Reading the interface between a minibinder and RsmD

The surface covered by this binder combined a helical patch, the side of a beta sheet and nearby acidic loops. It belonged to RsmD, the 16S rRNA (guanine(966)-N(2))-methyltransferase from Eubacteriales. All structures and outcomes here were computed, and none was checked by experiment.

Target sequence: MRVIGGRAKRLQLKTLEGMDTRPTTDRIKETLFNMIDPWIADCDFLDLFAGSGGIGIEAASRGAKEVVFVEKNPAAMMIIRENLKHTSLEDAAVTMQSDVMTAIRSLDGRKQFDYIFMDPPYDHSLERQVLELLREHRILRDDGMVIVEASLDTSFTYLEECGFRLVKEKIYKTNKHMFIEYQQD

Starting binder, 71 residues: PRRRPSLWERQRAVVSEVYQEFLDAYRRADPGEQRRIKAEAAERHRQRLAAEGLPEPTPQQLEAHGNMLDR

Predicted starting complex, target first:
């Protein structure tokens, strides 16, 4: 996996064993950030279930003001910190070794974000749980956006019930990105 | 207020329009002209956002917009 754009462009990122740097993964990241650039610059960005930090590091490289990385796995968090040092992006980064639900509660009243990204493990219905928690703990700015990476089979028909609406769905070969905002009055 | 249409959708429309306006000239330009074209595109982007009643971009967002022409 590599950084696609910004000040760390072309630098290689370390990943967990079994993750890869295959062109398709880099292409999906490129497509995502082409859809939200230039507004990543000077934004507040939250990377939930951050893994090796590929998404949050891309945001930081493209000029995000602050990127908060939430990851509960100690080995993954070590990799995030190594990648931040290697790319010289530590100045834009806050790391939280924590489960996502605890992190959201602790951020409530302290920080708000323009973008919240999540790529939860499949088959645990975590997408809905996070969205419900974000309704209760308002860390997404009113005009902010939640971006969810999910398997093609993951259903989001509950969004309106939770007070959100789907703005855009981008479908790739094996997964998709859902662009979600608060439902408007 | 939560009533506003998606900021992202409205901003993306402006970004796309300005990008298309300057892309051909940028591709034909030498590096000196490319810097000037980036500055002009960034200013056009700021003006179009203002005309749409959208929030003023930060200097960093203006620079990022100009840099999209490098793609």
């Amino acid at each position: 996996m590599r950084v696609i754009g910004g000040r760390a462009k072309r630098l290689q990122l370390k990943t967990l064993e079994g993750m890869d740097t295959r062109p398709t993964t880099d292409r999906i990241k490129e497509t995502l950030f082409n859809m939200i650039d230039p507004w990543i610059a000077d934004c507040d960005f939250l990377d939930l279930f951050a893994g090796s930090g590929g998404i949050g590091i891309e945001a930081a490289s493209r000029g995000a003001k602050e990127v908060v990385f939430v990851e509960k796995n100690p080995a993954a968090m070590m990799i995030i910190r190594e990648n931040l040092k290697h790319t010289s992006l530590e100045d834009a980064a806050v790391t939280m070794q924590s489960d996502v639900m605890t992190a959201i509660r602790s951020l409530d009243g302290r920080k708000q974000f323009d973008y919240i990204f999540m790529d939860p493990p499949y088959d645990h219905s975590l997408e809905r749980q996070v969205l419900e928690l974000l309704r209760e703990h308002r860390i997404l700015r009113d005009d902010g956006m939640v971006i969810v990476e999910a398997s093609l089979d993951t259903s989001f028909t509950y969004l309106e019930e939770c007070g959100f609406r789907l703005v855009k769905e981008k479908i790739y070969k094996t997964n998709k990105h859902m662009f979600i905002e608060y439902q408007q009055d | 207020p939560r009533r506003r249409p998606s900021l992202w959708e409205r901003q993306r429309a402006v970004v796309s329009e300005v990008y298309q306006e300057f892309l051909d000239a940028y591709r034909r330009a030498d590096p000196g002209e490319q810097r000037r074209i980036k500055a002009e595109a960034a200013e056009r982007h700021r003006q179009r956002l203002a005309a749409e009643g959208l929030p003023e971009p930060t200097p960093q967002q203006l620079e990022a917009h100009g840099n999209m022409l490098d793609r």

The target's helical patch presented P38 and W39 to side chains from all three binder helices. Binder W8 lay against target M35 and the strand residues M145, V167 and K168, while binder T58 and Q60 met target D42 in a loop. Each mutant was made from the best design so far, called the parent, and compared with it. Substitutions always refer to the binder.

The mutant R4N+W8K was predicted to bind far worse. Binder R4 had only grazed target Q184, whereas W8, in helix 1, had packed broadly and hydrogen bonded to the backbone of target M35. The mutant could not be placed reliably on the target. Exchanging a flat aromatic ring for a flexible, charged lysine was the likelier cause, although the two substitutions were not separated.

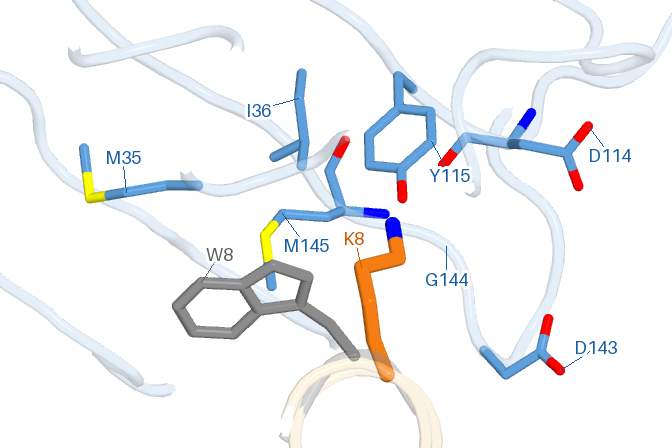
W8K laid onto the parent's pose near target M35, D143 and M145, with the old side chain gray, the new one orange and target residues blue. The close-ups each come from a single predicted structure, whose polar contacts are dashed; the text counts only contacts that most of the models share.

A64P also ranked far lower. The alanine, in helix 3, had rested against target P38, and no dependable pose emerged for the mutant. Proline lacks the backbone hydrogen that a helix uses for bonding, so it may have distorted this segment as well as spoiling a close fit.

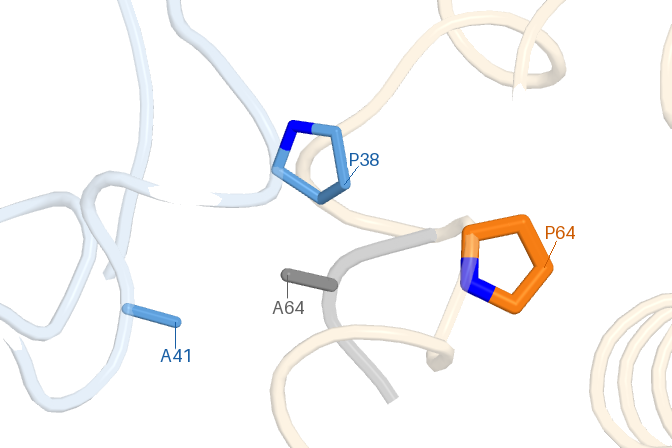
A64P laid onto the parent's pose beside target P38 and A41.

With R12Y+T58S, the modelled interaction got weaker. Binder R12, in helix 1, had sat near the like charge of target K168, and loop residue T58 had both touched and hydrogen bonded to target D42. Any relief from repulsion was apparently outweighed, but the mutant's placement was too uncertain to show which substitution did the harm.

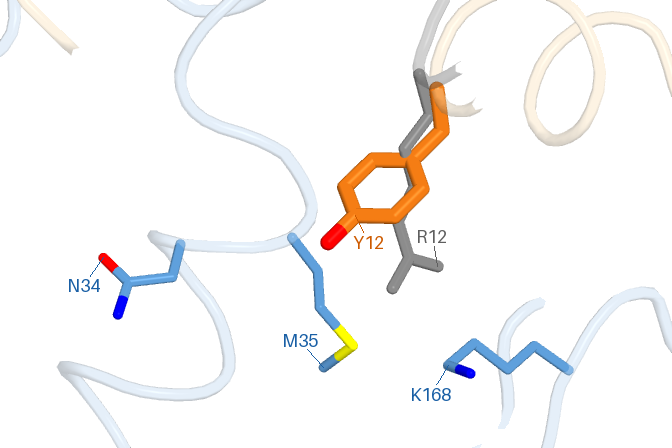
R12Y with target N34, M35 and K168.

A64I+R71I ranked far below the parent. It put a bulky, branched side chain where alanine had met target P38, and removed the terminal arginine's hydrogen bond to target N34 and salt bridge with target D37. No trustworthy complex was obtained. Crowding at binder position 64 was a plausible reason, though this pair alone could not establish it.

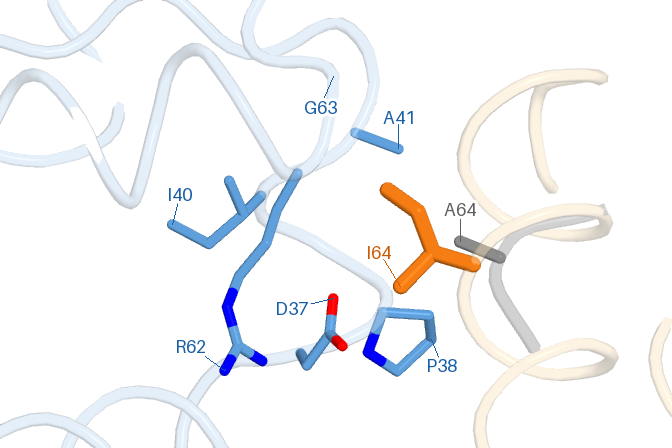
A64I laid onto the parent's pose near target D37, P38 and A41.

H45F made the modelled interaction much stronger and became the parent. In helix 2, histidine had contacted only target W39, whereas phenylalanine reached both P38 and W39. A slightly larger, wholly nonpolar ring probably suited the faces of proline and tryptophan better. Elsewhere, binder M68 and R71 settled against target D37. The gain came despite binder P57 easing away from target W39, and binder S6 and T58 losing their hydrogen bonds to target E181 and D42.

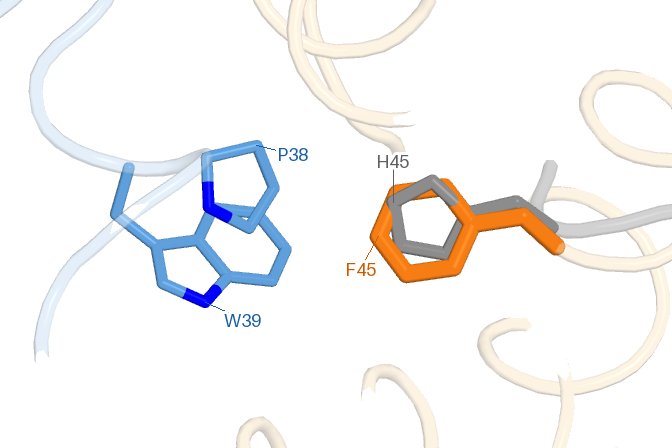
H45F beside target P38 and W39.

R2P+H65F was predicted to bind better, and both substitutions were carried forward. Binder position 2, in the opening loop, made no lasting target contact as either residue. At position 65 in helix 3, phenylalanine lay against target P38 just as histidine had. A less polar ring over that proline may have helped, but a contribution from the stiffer loop could not be excluded.

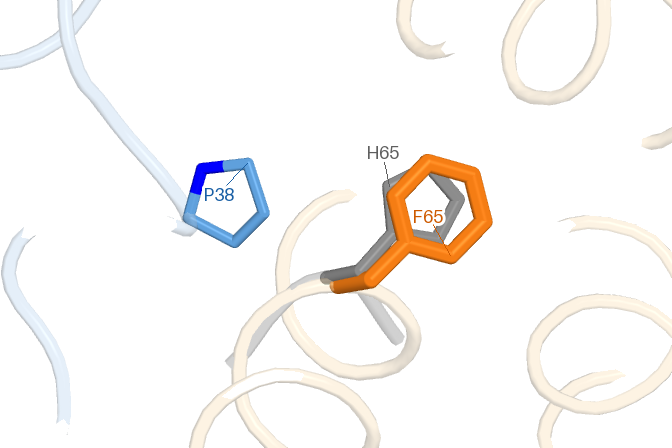
H65F beside target P38.

For L7N+Q61M, predicted binding was far worse. In helix 1, asparagine gave up the leucine's contact with target D143. In helix 3, methionine preserved the glutamine's packing against target W39 and A41 but could not replace its hydrogen bond to the A41 backbone. Binder W8 also lost its hold on target M35 while gaining F179. Either substitution could have unsettled the interface.

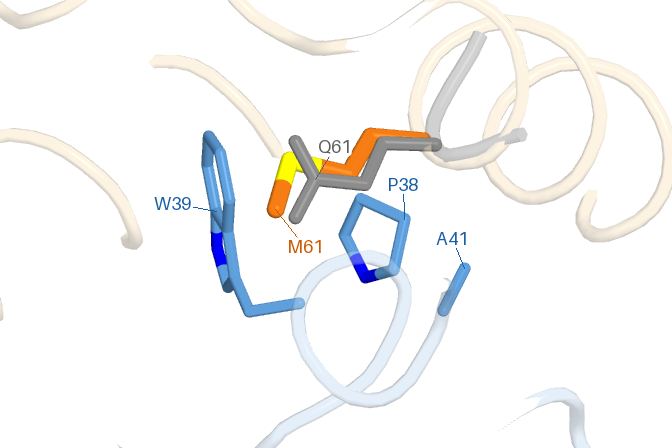
Q61M with target P38, W39 and A41.

Q11D ranked lower. This helix 1 position stayed against target W39, and aspartate even added a hydrogen bond to it. However, alongside some gains elsewhere, binder L7 lost target D143 and binder V15 lost W39. A short, charged side chain may have been costly beside this largely nonpolar patch, since a new hydrogen bond need not repay lost packing and the removal of water from a charge.

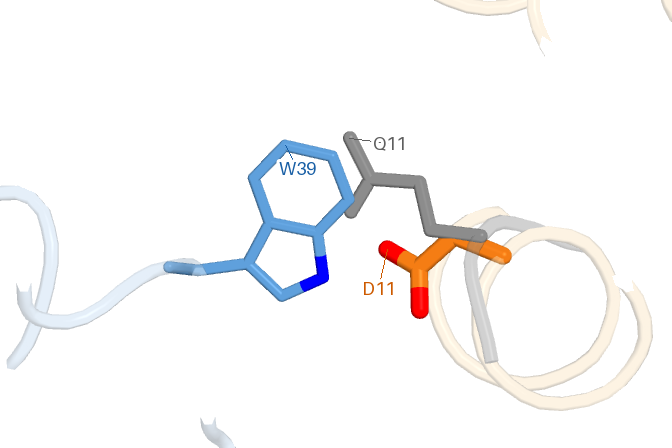
Q11D beside target W39.

The modelled interaction became much weaker with Q61D+M68V. Both substitutions shortened helix 3 side chains: Q61 had engaged target W39 and A41, and M68 had covered target D37 and P38. The mutant's pose was unresolved, so its contacts offered no explanation. Reduced reach and an added negative charge near the target's aspartates were both reasonable suspects.

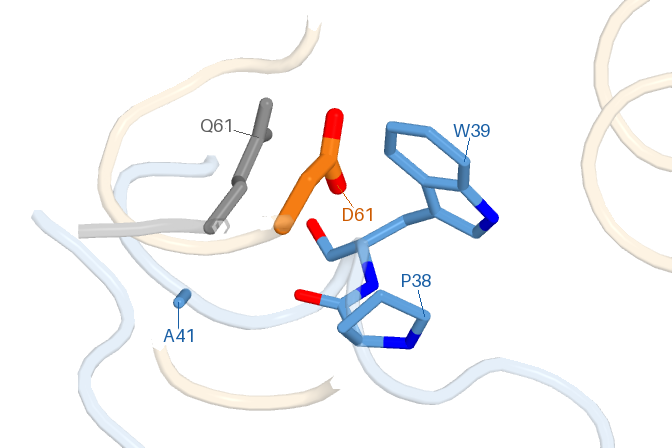
Q61D laid onto the parent's pose near target P38, W39 and A41.

R4M+L49Q was predicted to bind worse. In this parent, the backbone of binder R4 hydrogen bonded to target R165, while methionine merely brushed R165 and Q184. In helix 2, glutamine still touched target W39, but offered the ring a more polar partner than leucine had. Binder W8 also lost its hydrogen bond to target M35. The cost could not be assigned to one substitution.

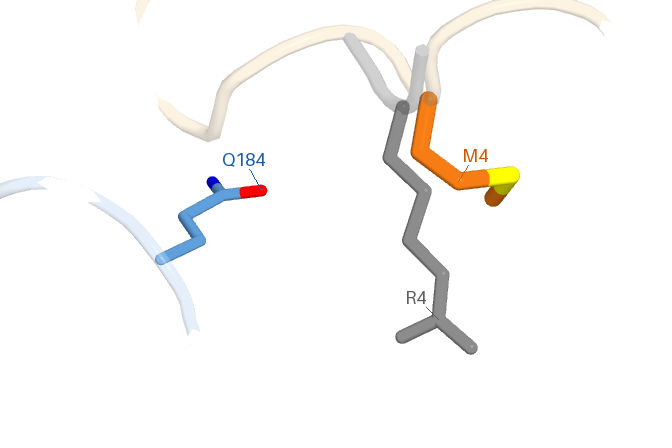
R4M near target Q184.

P57A left the ranking about level, and the parent was kept. The loop proline had only skimmed target W39, whereas alanine packed against it, and binder Q61 gained a hydrogen bond to the W39 backbone. Binder V15 meanwhile lost contact with the same tryptophan, so the changes may simply have cancelled.

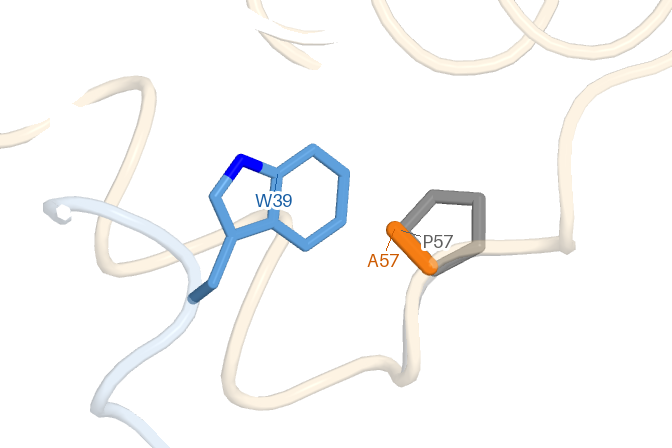
P57A beside target W39.

R71Y made little difference to predicted binding and was not retained. At the binder's end, arginine had formed a salt bridge with target D37 and a hydrogen bond to target N34. Tyrosine instead hydrogen bonded to D37 and leaned on N34. The salt bridge therefore seemed replaceable, as ion pairs exposed to water often are.

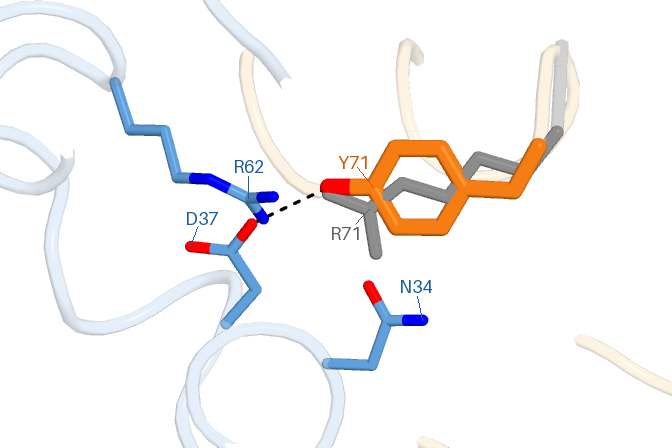
R71Y with target N34, D37 and R62.

The mutant R12L ranked below the parent. By this stage binder R12 rested on target M35, and leucine found no consistent contact there. Arginine's long chain can supply packing as well as charge, and leucine probably lacked the reach. Together with the earlier tyrosine mutant, this suggested that a long, flexible side chain suited the position.

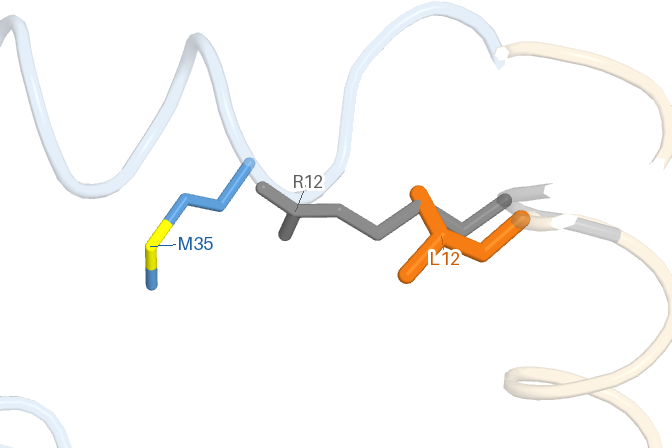
R12L beside target M35.

T58P+A64V weakened the modelled interaction greatly. Proline still touched target D42 and valine still touched target P38, yet binder V15 lost P38 and binder W8 lost its hydrogen bond to target M35. Valine's extra bulk may have wedged the partners apart. The loop proline could also have contributed, but every mutant that replaced A64 had fared much worse.

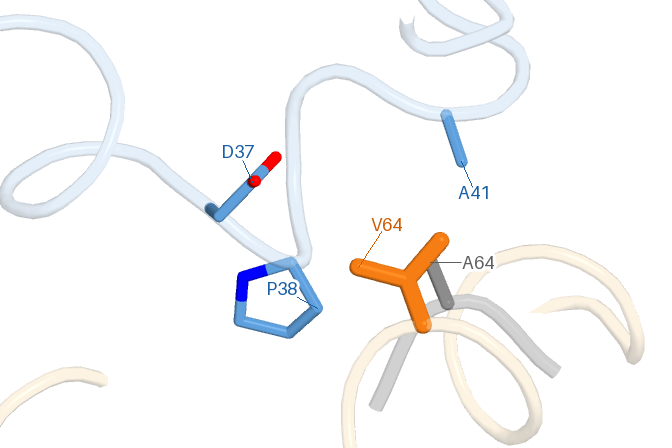
A64V with target D37, P38 and A41.

R3S+R71Q ranked about the same as the parent, which stayed in place. Serine replaced a loop arginine close to the like charge of target R165 and hydrogen bonded to that residue. Glutamine at position 71 let go of target N34 and D37. Either a gain at one end offset a loss at the other, or neither end mattered much.

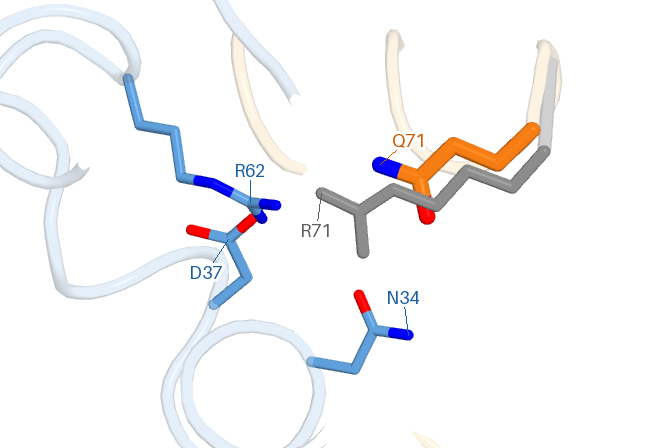
R71Q with target N34, D37 and R62.

P1S+Q60N ranked higher and became the parent. Binder position 1 had no persistent target contact before or after. In helix 3, the shorter asparagine kept the packing against target D42 and added a hydrogen bond to it, the likelier source of the gain, though it was not tested alone. Binder S6 also regained its hydrogen bond to target E181, and binder W8 reached target F179. The hydrogen bonds from binder R4 to target R165 and from W8 to target M35 were lost.

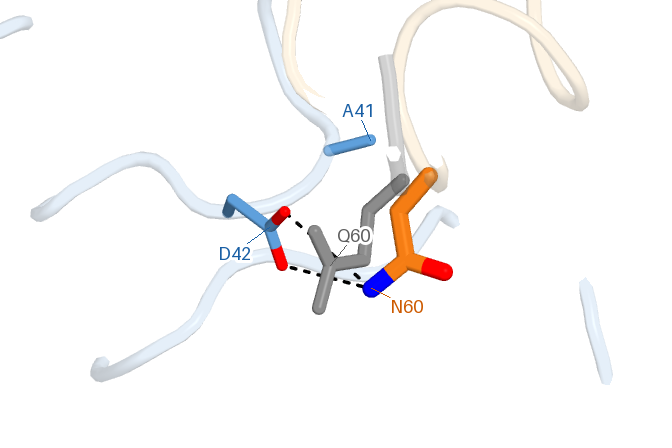
Q60N beside target A41 and D42.

With E9Y, predicted binding was essentially unchanged, and the substitution was not carried forward. In helix 1, tyrosine traded the glutamate's salt bridge with target R165 for a hydrogen bond to the backbone of target V167, while still packing on that valine. Binder W8 recovered its bond to target M35 but left F179, and binder V15 left target W39. The two arrangements appeared to be of similar worth.

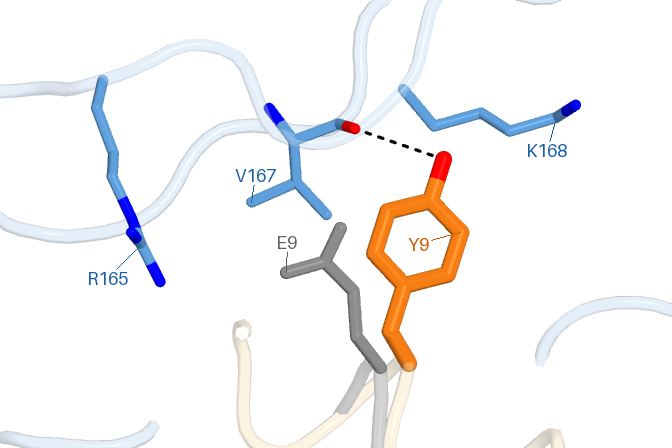
E9Y with target R165, V167 and K168.

The best design overall was thus P1S+R2P+H45F+Q60N+H65F. It ranked far higher than the starting binder, and its interface was predicted with confidence.

Final sequence: SPRRPSLWERQRAVVSEVYQEFLDAYRRADPGEQRRIKAEAAERFRQRLAAEGLPEPTPNQLEAFGNMLDR

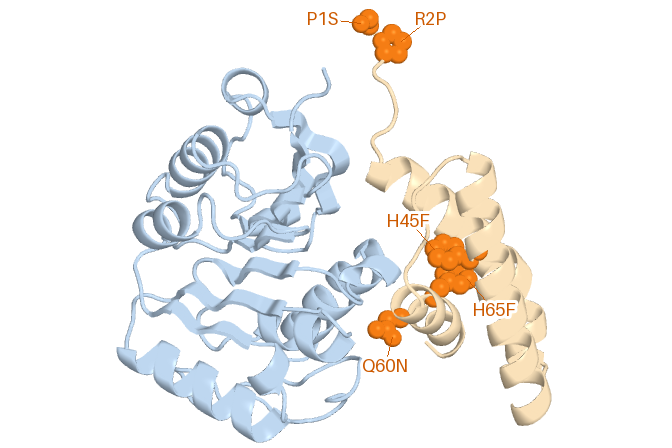
The final complex, with the target pale blue, the binder pale orange and side chains that differ from the start as orange spheres.

The predictions favored a binder that covered target P38 and W39 with nonpolar side chains. Phenylalanine at binder position 45 had the clearest support, with V15, L49, F65 and M68 completing that surface and a small alanine at 64 allowing a close approach. On the target's strands, the favored designs kept the large aromatic W8 against M145, V167 and K168, with the long binder R12 reaching target M35 nearby. Polar side chains suited places where they met a specific partner, as binder Q61 did at the backbone of target A41 and binder N60 at target D42. Several of these preferences rested on paired substitutions and were correspondingly less certain.

Binder positions 9, 57 and 71 accepted the single substitutions tried, and neither starting salt bridge appeared essential. What the predictions disfavored was bulk or proline at 64, aspartate at 11 and leucine at 12, along with mutants that put lysine at 8, made 49 polar or gave up the glutamine at 61.